# Tuning an antibody Fv against a Paraburkholderia integrase

The target is an integrase from Paraburkholderia, possibly a single domain of it: MSASHAPAVHRSAAELRLAFKTLTAHHLPRVVALDKFDSLWDEVNRAATSASATAGITEYVALLKEMQLWYTEELKGPP

The starting Fv is: VH: QVQLQQSGAELMKPGASVKISCKATGYTFTYYYMAWVKQRPGHGLEWIGEISPRSGSTNYNEKFKGKATFTADTSSNTAYMQLSSLTSEDSAVYYCARLKPPFTIMDYWGQGTTLTVSS VL: DIQMTQTTSSLSASLGDRVTISCRASQDISDLLNWYQQKPDGTVKLLIYYADSLESGVPSRFSGSGSGTDYSLTISNLEQEDIATYFCQQFLSFPRTFGGGTKLEIK

Here is the predicted structure of the unmutated complex.
């Protein structure tokens, strides 16, 4: 997904965390879950990029690390 | 064992195009993004961009938009980078690298492909 | 773009030495930094991710440290196989960017 040509309004770390927990709670087929994960991942990266160096960045980084762990565990299991 | 095997060295003329391949073995190709990196003496390492083989989604460094085009063939587990309108500034070693989830960490690298562009 | 600076382009050290390679980011990158090793034959390996996490299979004599804008890779008890160029890389934002590299030679 290419970056927006205008400054993007991004969701807060709390909203993105809720979206992530919703994604993982639905027991979706792996293909669907990974596609949704990719989109959410891209949004979290853009939000982290847009955050000021001091404001809220720690919460986005924590979410990125949680998403990494989930993805790694998801790939170990059956589809 | 995870392996990324790149195509061989290329000698090209200015204005031509070249397609560099990166064949992945030892893992599920569609579970990882593939990054491309340029290395030229005096310029260090430059991230060109990345592709998801699963979705075809790409992220390009703006510096390389119009120069580099990524594709991936899931039937052959091979990622490709095409470089167009070659100039001497495209002479470099090019690497592919697998992006460990969450697609930020280059945990395995190909052996590199040397491209020489000369008249 | 986030600029990554490794001010030392090359250094020489003796076997058994402890060396520290520095990397500075143009802004706070919140530990979103990797370290890579490129051997003279061109082979590249991941050493450290998230500033201080050691990749599986990497010798424990490698360690990473730092925060904010200032990061370091430390190699204790240098061995012959550590002859390489070391690169830092930030992954807070796109484009991903690398430091210029530090070439380590054993004298």
């Amino acid at each position: 997904m290419s970056a927006s040509h205008a400054p993007a309004v991004h969701r807060s770390a709390a909203e993105l965390r809720l979206a992530f927990k919703t994604l993982t709670a639905h027991h979706l087929p792996r293909v669907v879950a990974l596609d949704k994960f990719d989109s959410l991942w891209d949004e979290v990266n853009r939000a982290a990029t847009s955050a000021s160096a001091t404001a809220g960045i720690t919460e986005y980084v924590a979410l990125l690390k949680e998403m990494q762990l989930w993805y790694t565990e998801e790939l170990k299991g059956p589809p | 064992q995870v392996q990324l095997q790149q195509s061989g060295a290329e000698l090209m003329k200015p204005g031509a195009s070249v397609k560099i391949s990166c064949k992945a073995t030892g893992y599920t190709f569609t579970y990882y993004y593939m990054a491309w990196v340029k290395q030229r003496p005096g310029h260090g390492l430059e991230w060109i961009g990345e592709i998801s083989p699963r979705s075809g989604s790409t992220n390009y460094n703006e510096k390389f938009k119009g120069k580099a085009t990524f594709t991936a063939d899931t039937s052959s587990n091979t990622a490709y980078m095409q470089l167009s309108s070659l100039t001497s500034e495209d002479s470099a070693v090019y690497y592919c690298a697998r992006l460990k989830p969450p697609f930020t960490i280059m945990d395995y690298w190909g052996q590199g492909t040397t491209l020489t562009v000369s008249s | 773009d986030i600029q990554m600076t490794q001010t030392t382009s090359s250094l020489s050290a003796s076997l058994g030495d402890r060396v520290t390679i520095s990397c500075r980011a143009s802004q706070d990158i919140s530990d979103l930094l990797n370290w890579y090793q490129q051997k003279p034959d061109g082979t590249v390996k991941l050493l450290i991710y998230y500033a201080d996490s050691l990749e599986s299979g990497v010798p424990s004599r490698f360690s990473g440290s730092g925060s904010g804008t200032d990061y370091s890779l430390t190699i204790s008890n240098l061995e012959q196989e550590d002859i390489a160029t070391y690169f830092c890389q930030q992954f807070l934002s796109f484009p991903r960017t690398f430091g210029g590299g530090t070439k380590l030679e054993i004298k």

Nothing here is measured; every structure and every effect on binding is a prediction. Numbering runs sequentially along each chain. Antibody residues carry HC or LC for heavy or light chain, and unprefixed residues belong to the target.

The site is largely helical. At the outset, HC CDR1 and CDR2 face Leu34, Asp35 and Asp38, while HC CDR3 lies against Phe37, Trp41 and Tyr71. The light chain covers Thr49, Ile57, Val61 and Lys65.

## The heavy-chain loops around Asp38 and Trp41

The first candidate pairs HC Y32K with HC P102N and is predicted to bind less favorably than the starting design. HC Tyr32 originally grazes Leu75, and HC Pro102 sits against Trp41 and Gln68. Both replacements are more polar, which may suit Leu75 and Trp41 poorly, but the model finds no reliable pose and the two effects cannot be separated.

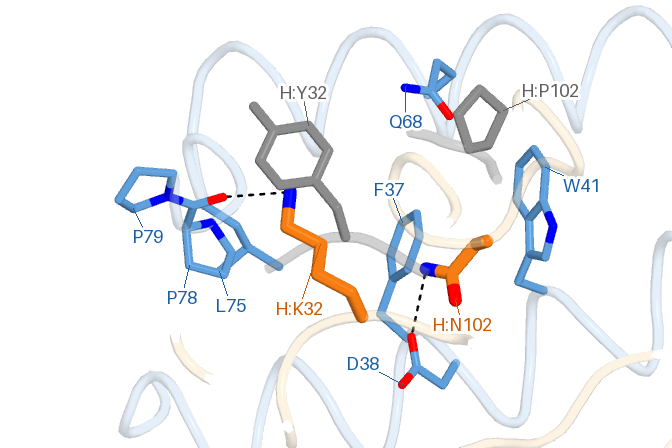
HC P102N and HC Y32K near Trp41, Gln68 and Leu75, with old side chains gray, new ones orange and target residues blue. These views use one predicted model apiece and draw its polar contacts as dashes; the description keeps to bonds found in a majority of the models.

HC Y33H is likely a setback. HC Tyr33 rests on Asp38, whereas the smaller histidine hardly reaches it. New light-chain contacts with the target's Ser52 apparently do not compensate.

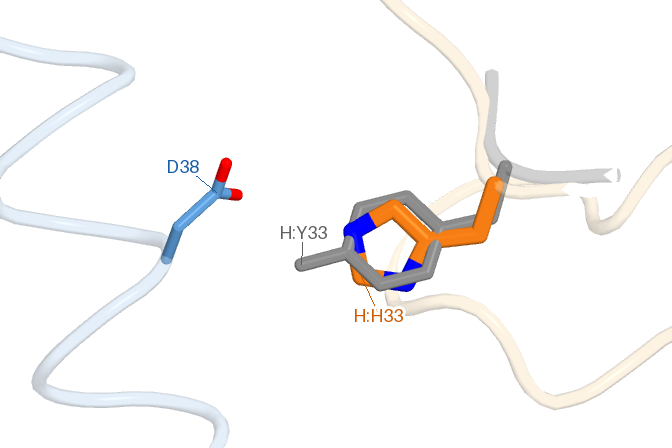
HC Y33H beside Asp38.

The predicted effect of HC Y33W with HC T58I is an improvement. The tryptophan keeps the packing on Asp38 and adds a hydrogen bond, which its indole NH can donate to a carboxylate. HC Ile58 just brushes Arg46, where the threonine had no lasting contact. The tryptophan looks the likelier contributor, though it is not tested alone. Both mutations go forward in the best design so far.

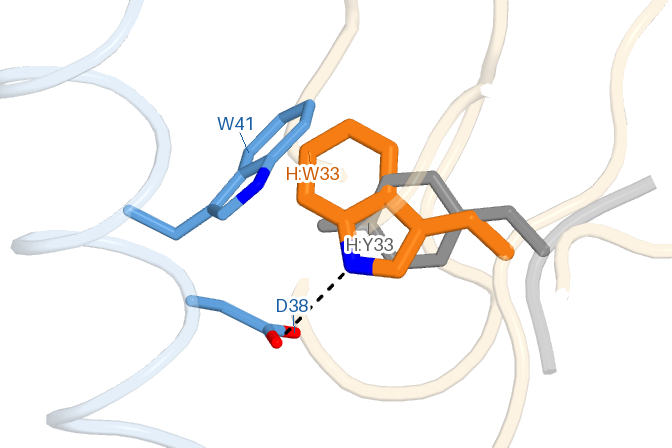
HC Y33W with Asp38 and Trp41.

Combining HC K100E, HC I105P and LC D31V sharply reduces modelled binding. Of the original residues, only HC Ile105 touches the target, lightly at Gln68. No dependable pose emerges, so contacts offer no explanation, though a charge reversal and a proline could disturb the shape of HC CDR3.

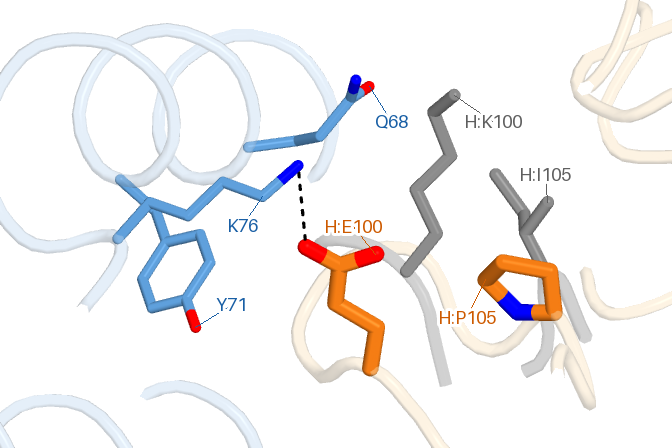
HC K100E and HC I105P near Gln68, Tyr71 and Lys76.

## The acidic face and LC CDR3

In this binder, HC W33H, HC N59Y and LC S93Q together are expected to cut binding severely. They replace the tryptophan bonded to Asp38, an asparagine hydrogen-bonded to Asp42 and Arg46, and a serine against Thr49. The pose is unresolved. Histidine at HC 33 has already fared poorly by itself, but the other mutations may also contribute.

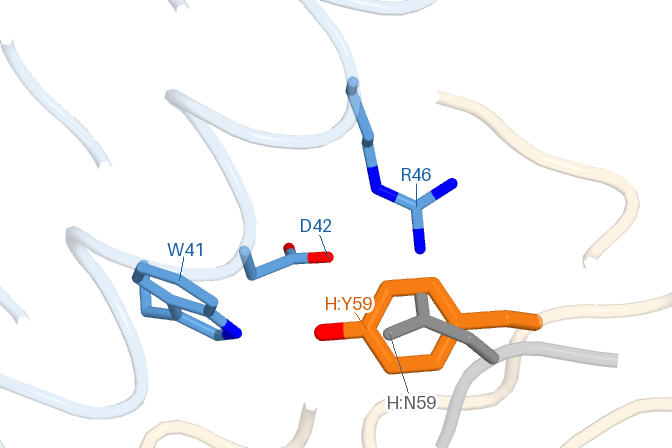
HC N59Y with Trp41, Asp42 and Arg46.

Relative to the best design so far, HC R54W plus LC L92Y greatly weakens the computed association. HC Arg54 forms salt bridges with Asp35 and Asp38, which tryptophan cannot make. LC Leu92 fits against the target's Ser52 and Ile57, where tyrosine may be too bulky. Without a trustworthy pose, either explanation remains an inference.

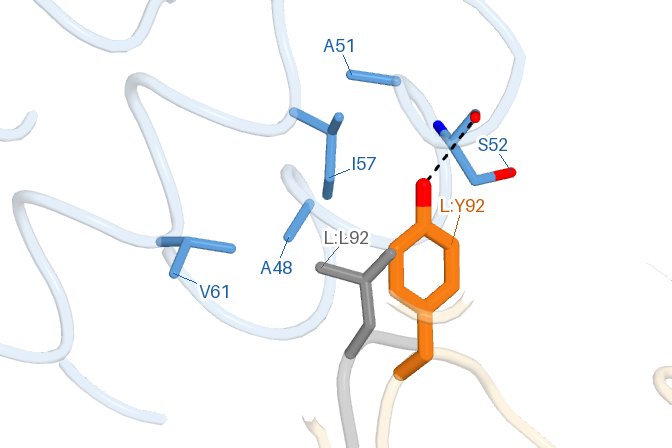
LC L92Y among target residues Ala48, Ser52, Ile57 and Val61.

The LC S93Y candidate is predicted to bind more favorably and becomes the best design so far. Like the serine, the tyrosine lies against Thr49, perhaps covering it better with its ring. Elsewhere, HC Arg54 reaches Val31, HC Pro101 reaches Leu75, and the LC Leu92 backbone bonds to Asn45. HC Ser52 and HC Ser55 lose hydrogen bonds to Asp38, however, so the contacts only partly explain the gain.

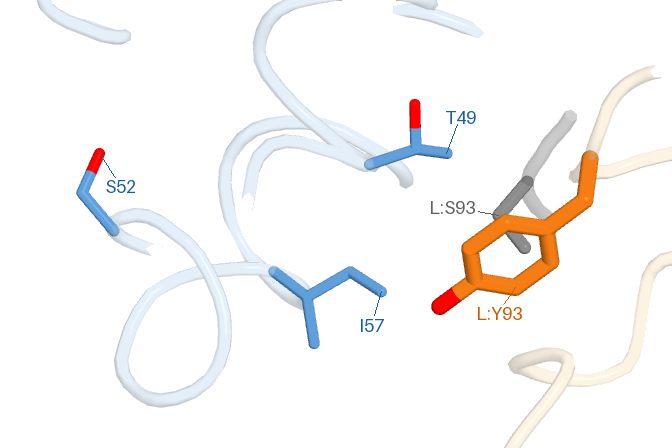
LC S93Y near target residues Thr49, Ser52 and Ile57.

## Around Leu34 and Tyr71

HC R54K is likely a major setback, and yields no convincing pose. The arginine lies along Val31 and Leu34 while pairing with Asp35 and Asp38. Lysine keeps the charge, so the site probably needs the reach and multiple hydrogen-bond donors of the guanidinium group.

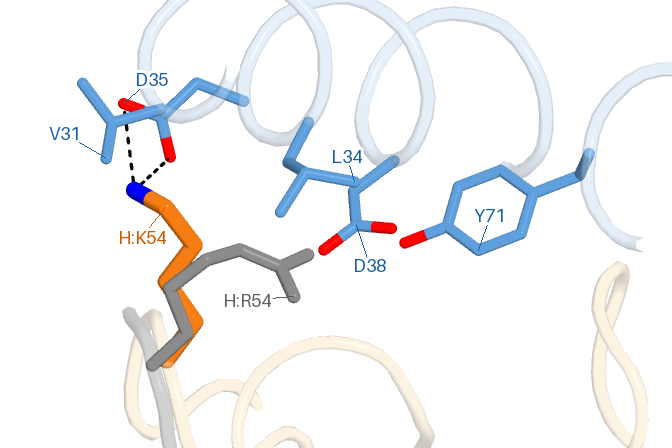
HC R54K with Val31, Leu34, Asp35, Asp38 and Tyr71.

The computed effect of HC Y31N is a large reduction in binding. The tyrosine contacts both Arg30 and Leu75. Asparagine retains Leu75 and makes a backbone hydrogen bond to Tyr71, but gives up Arg30. A couple of hydrogen bonds also appear elsewhere, which suggests that such additions cannot replace the ring's broad coverage.

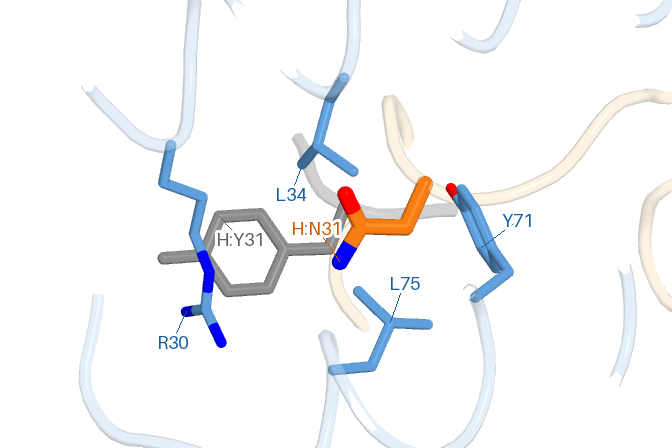
HC Y31N among Arg30, Leu34, Tyr71 and Leu75.

Together, HC K100Q, HC T104V and HC I105T improve predicted binding. None of the three outgoing residues has a persistent target contact at this stage. Now HC Gln100 packs against Tyr71 and HC Val104 skims Trp41, while HC Thr105 stays clear.

The surrounding contacts also rearrange. HC Trp33 gains Trp41 and HC Asn59 bonds to Asp42, while HC Phe103 leaves Trp41 and LC Tyr50 loses its bond to Gln68. A neutral glutamine may settle beside Tyr71 more easily than lysine, but the credit belongs to the trio, and all three join the best design so far.

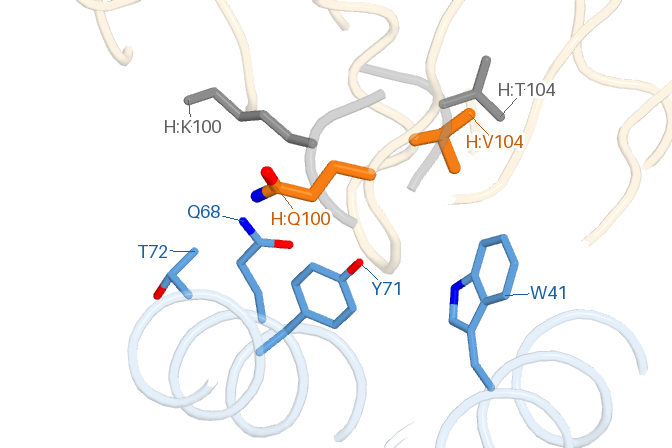
HC K100Q and HC T104V near Trp41, Gln68, Tyr71 and Thr72.

## Both chains across the helical surface

HC R54K with LC F94L markedly reduces modelled binding. Before the change, HC Arg54 pairs with both aspartates, and LC Phe94 lies on Asn45 and Arg46 with a backbone bond to Thr49. The Fv shifts, and neither replacement holds a contact. Since the lysine alone was very damaging earlier, this says little about the leucine.

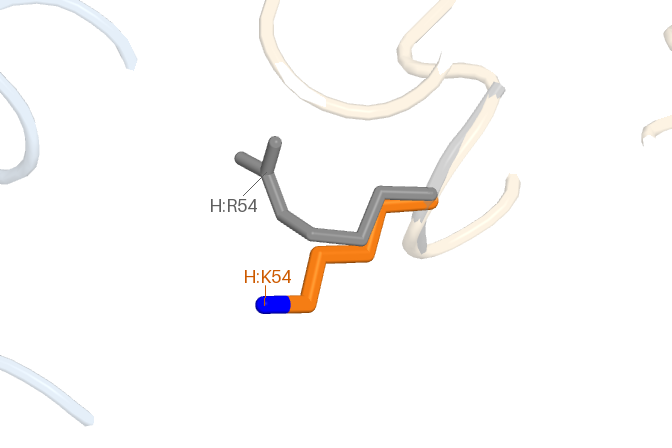
HC R54K, with the previous binder superposed on the new pose.

LC Y50L with LC Y93I weakens the predicted association. LC Tyr50 both packs against and hydrogen-bonds to Lys65, whereas leucine, shorter and without a hydroxyl, does neither. LC Ile93 keeps Thr49 and adds the target's Ser52. Losing Lys65 is thus the more evident cost, although neither mutation is isolated.

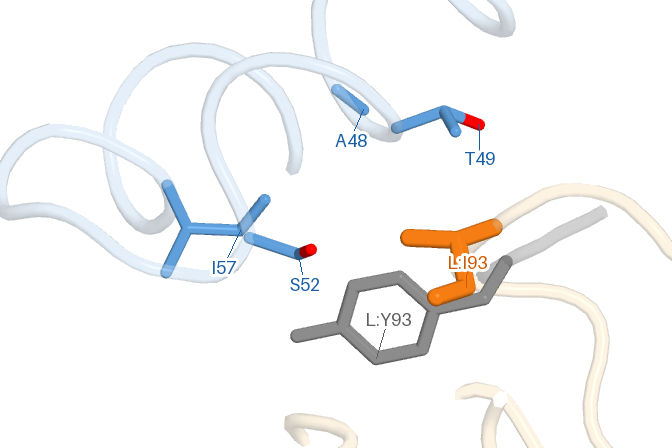
LC Y93I near target residues Ala48, Thr49, Ser52 and Ile57.

The HC R54V candidate is predicted to bind far less favorably than the best design so far. The short, uncharged valine keeps none of the arginine's contacts with Leu34, Asp35 or Asp38. The pose moves, and HC Trp33 loses its bond to Asp38 and its packing on Trp41. The arginine therefore seems to hold its neighbors in register too.

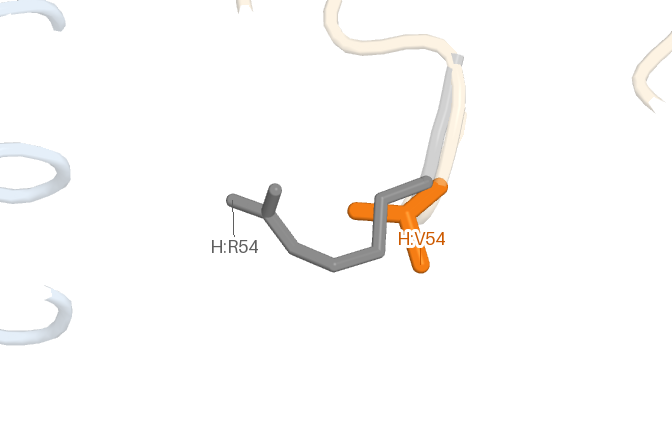
HC R54V, with the earlier binder overlaid on the new pose.

HC Y32L is likely a serious setback. HC Tyr32 now packs on Leu75, and the leucine variant has no well-defined pose. Hydrophobicity alone appears insufficient; the ring may supply reach or support the loop, consistent with the earlier candidate carrying lysine here.

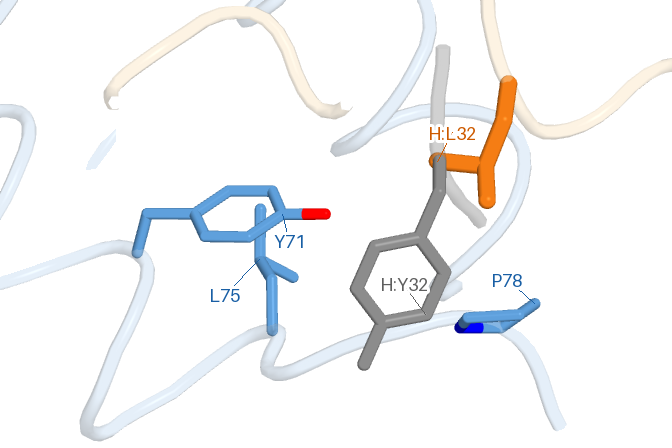
HC Y32L near Tyr71, Leu75 and Pro78.

The predicted effect of LC F91W is a steep drop in binding. The phenylalanine only grazes Asn45, while the tryptophan packs on Trp41. Meanwhile HC Trp33 loses Trp41, HC Pro102 loses Met67 and HC Phe103 loses Lys65. The larger ring probably crowds the heavy chain out of more useful contacts.

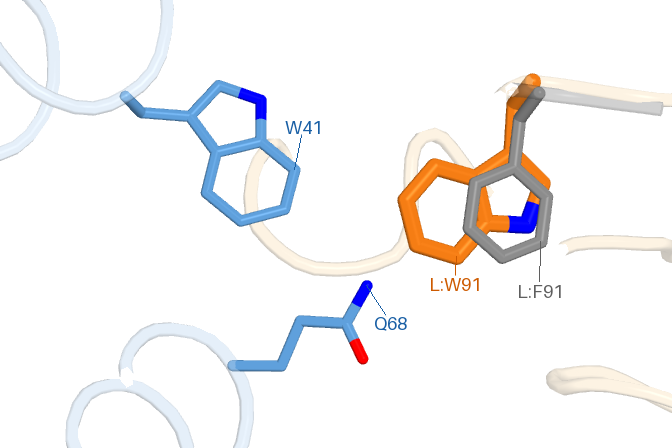
LC F91W with Trp41 and Gln68.

## What this target wants

The best design overall carries HC Y33W, T58I, K100Q, T104V and I105T, together with LC S93Y. It is predicted to bind far better than the starting Fv, with moderate confidence in the modelled interface.

Its sequence is: VH: QVQLQQSGAELMKPGASVKISCKATGYTFTYYWMAWVKQRPGHGLEWIGEISPRSGSINYNEKFKGKATFTADTSSNTAYMQLSSLTSEDSAVYYCARLQPPFVTMDYWGQGTTLTVSS VL: DIQMTQTTSSLSASLGDRVTISCRASQDISDLLNWYQQKPDGTVKLLIYYADSLESGVPSRFSGSGSGTDYSLTISNLEQEDIATYFCQQFLYFPRTFGGGTKLEIK

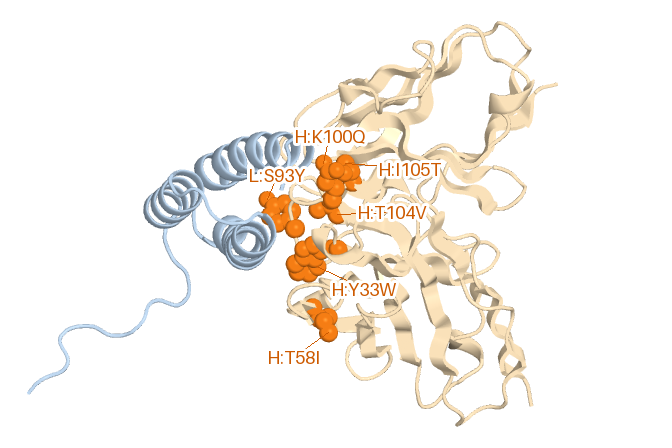
The final complex, with the target pale blue, the binder pale orange and side chains that differ from the start as orange spheres.

The predictions favor arginine at HC 54 to bridge Asp35 and Asp38, supported by tryptophan at HC 33 spanning Asp38 and Trp41. They favor tyrosines at HC 31 and 32 over the Arg30 and Leu75 patch. In HC CDR3, Gln100, Pro101, Pro102 and Phe103 together cover Trp41, Gln68 and Tyr71, although their individual contributions are untested.

On the light chain, the models prefer tyrosine at LC 93 against Thr49 and, less certainly, tyrosine at LC 50 against Lys65. They argue against replacing HC Arg54, even with lysine, against shrinking the HC CDR1 aromatics, and against enlarging LC Phe91, where a new contact with Trp41 comes at the heavy chain's expense.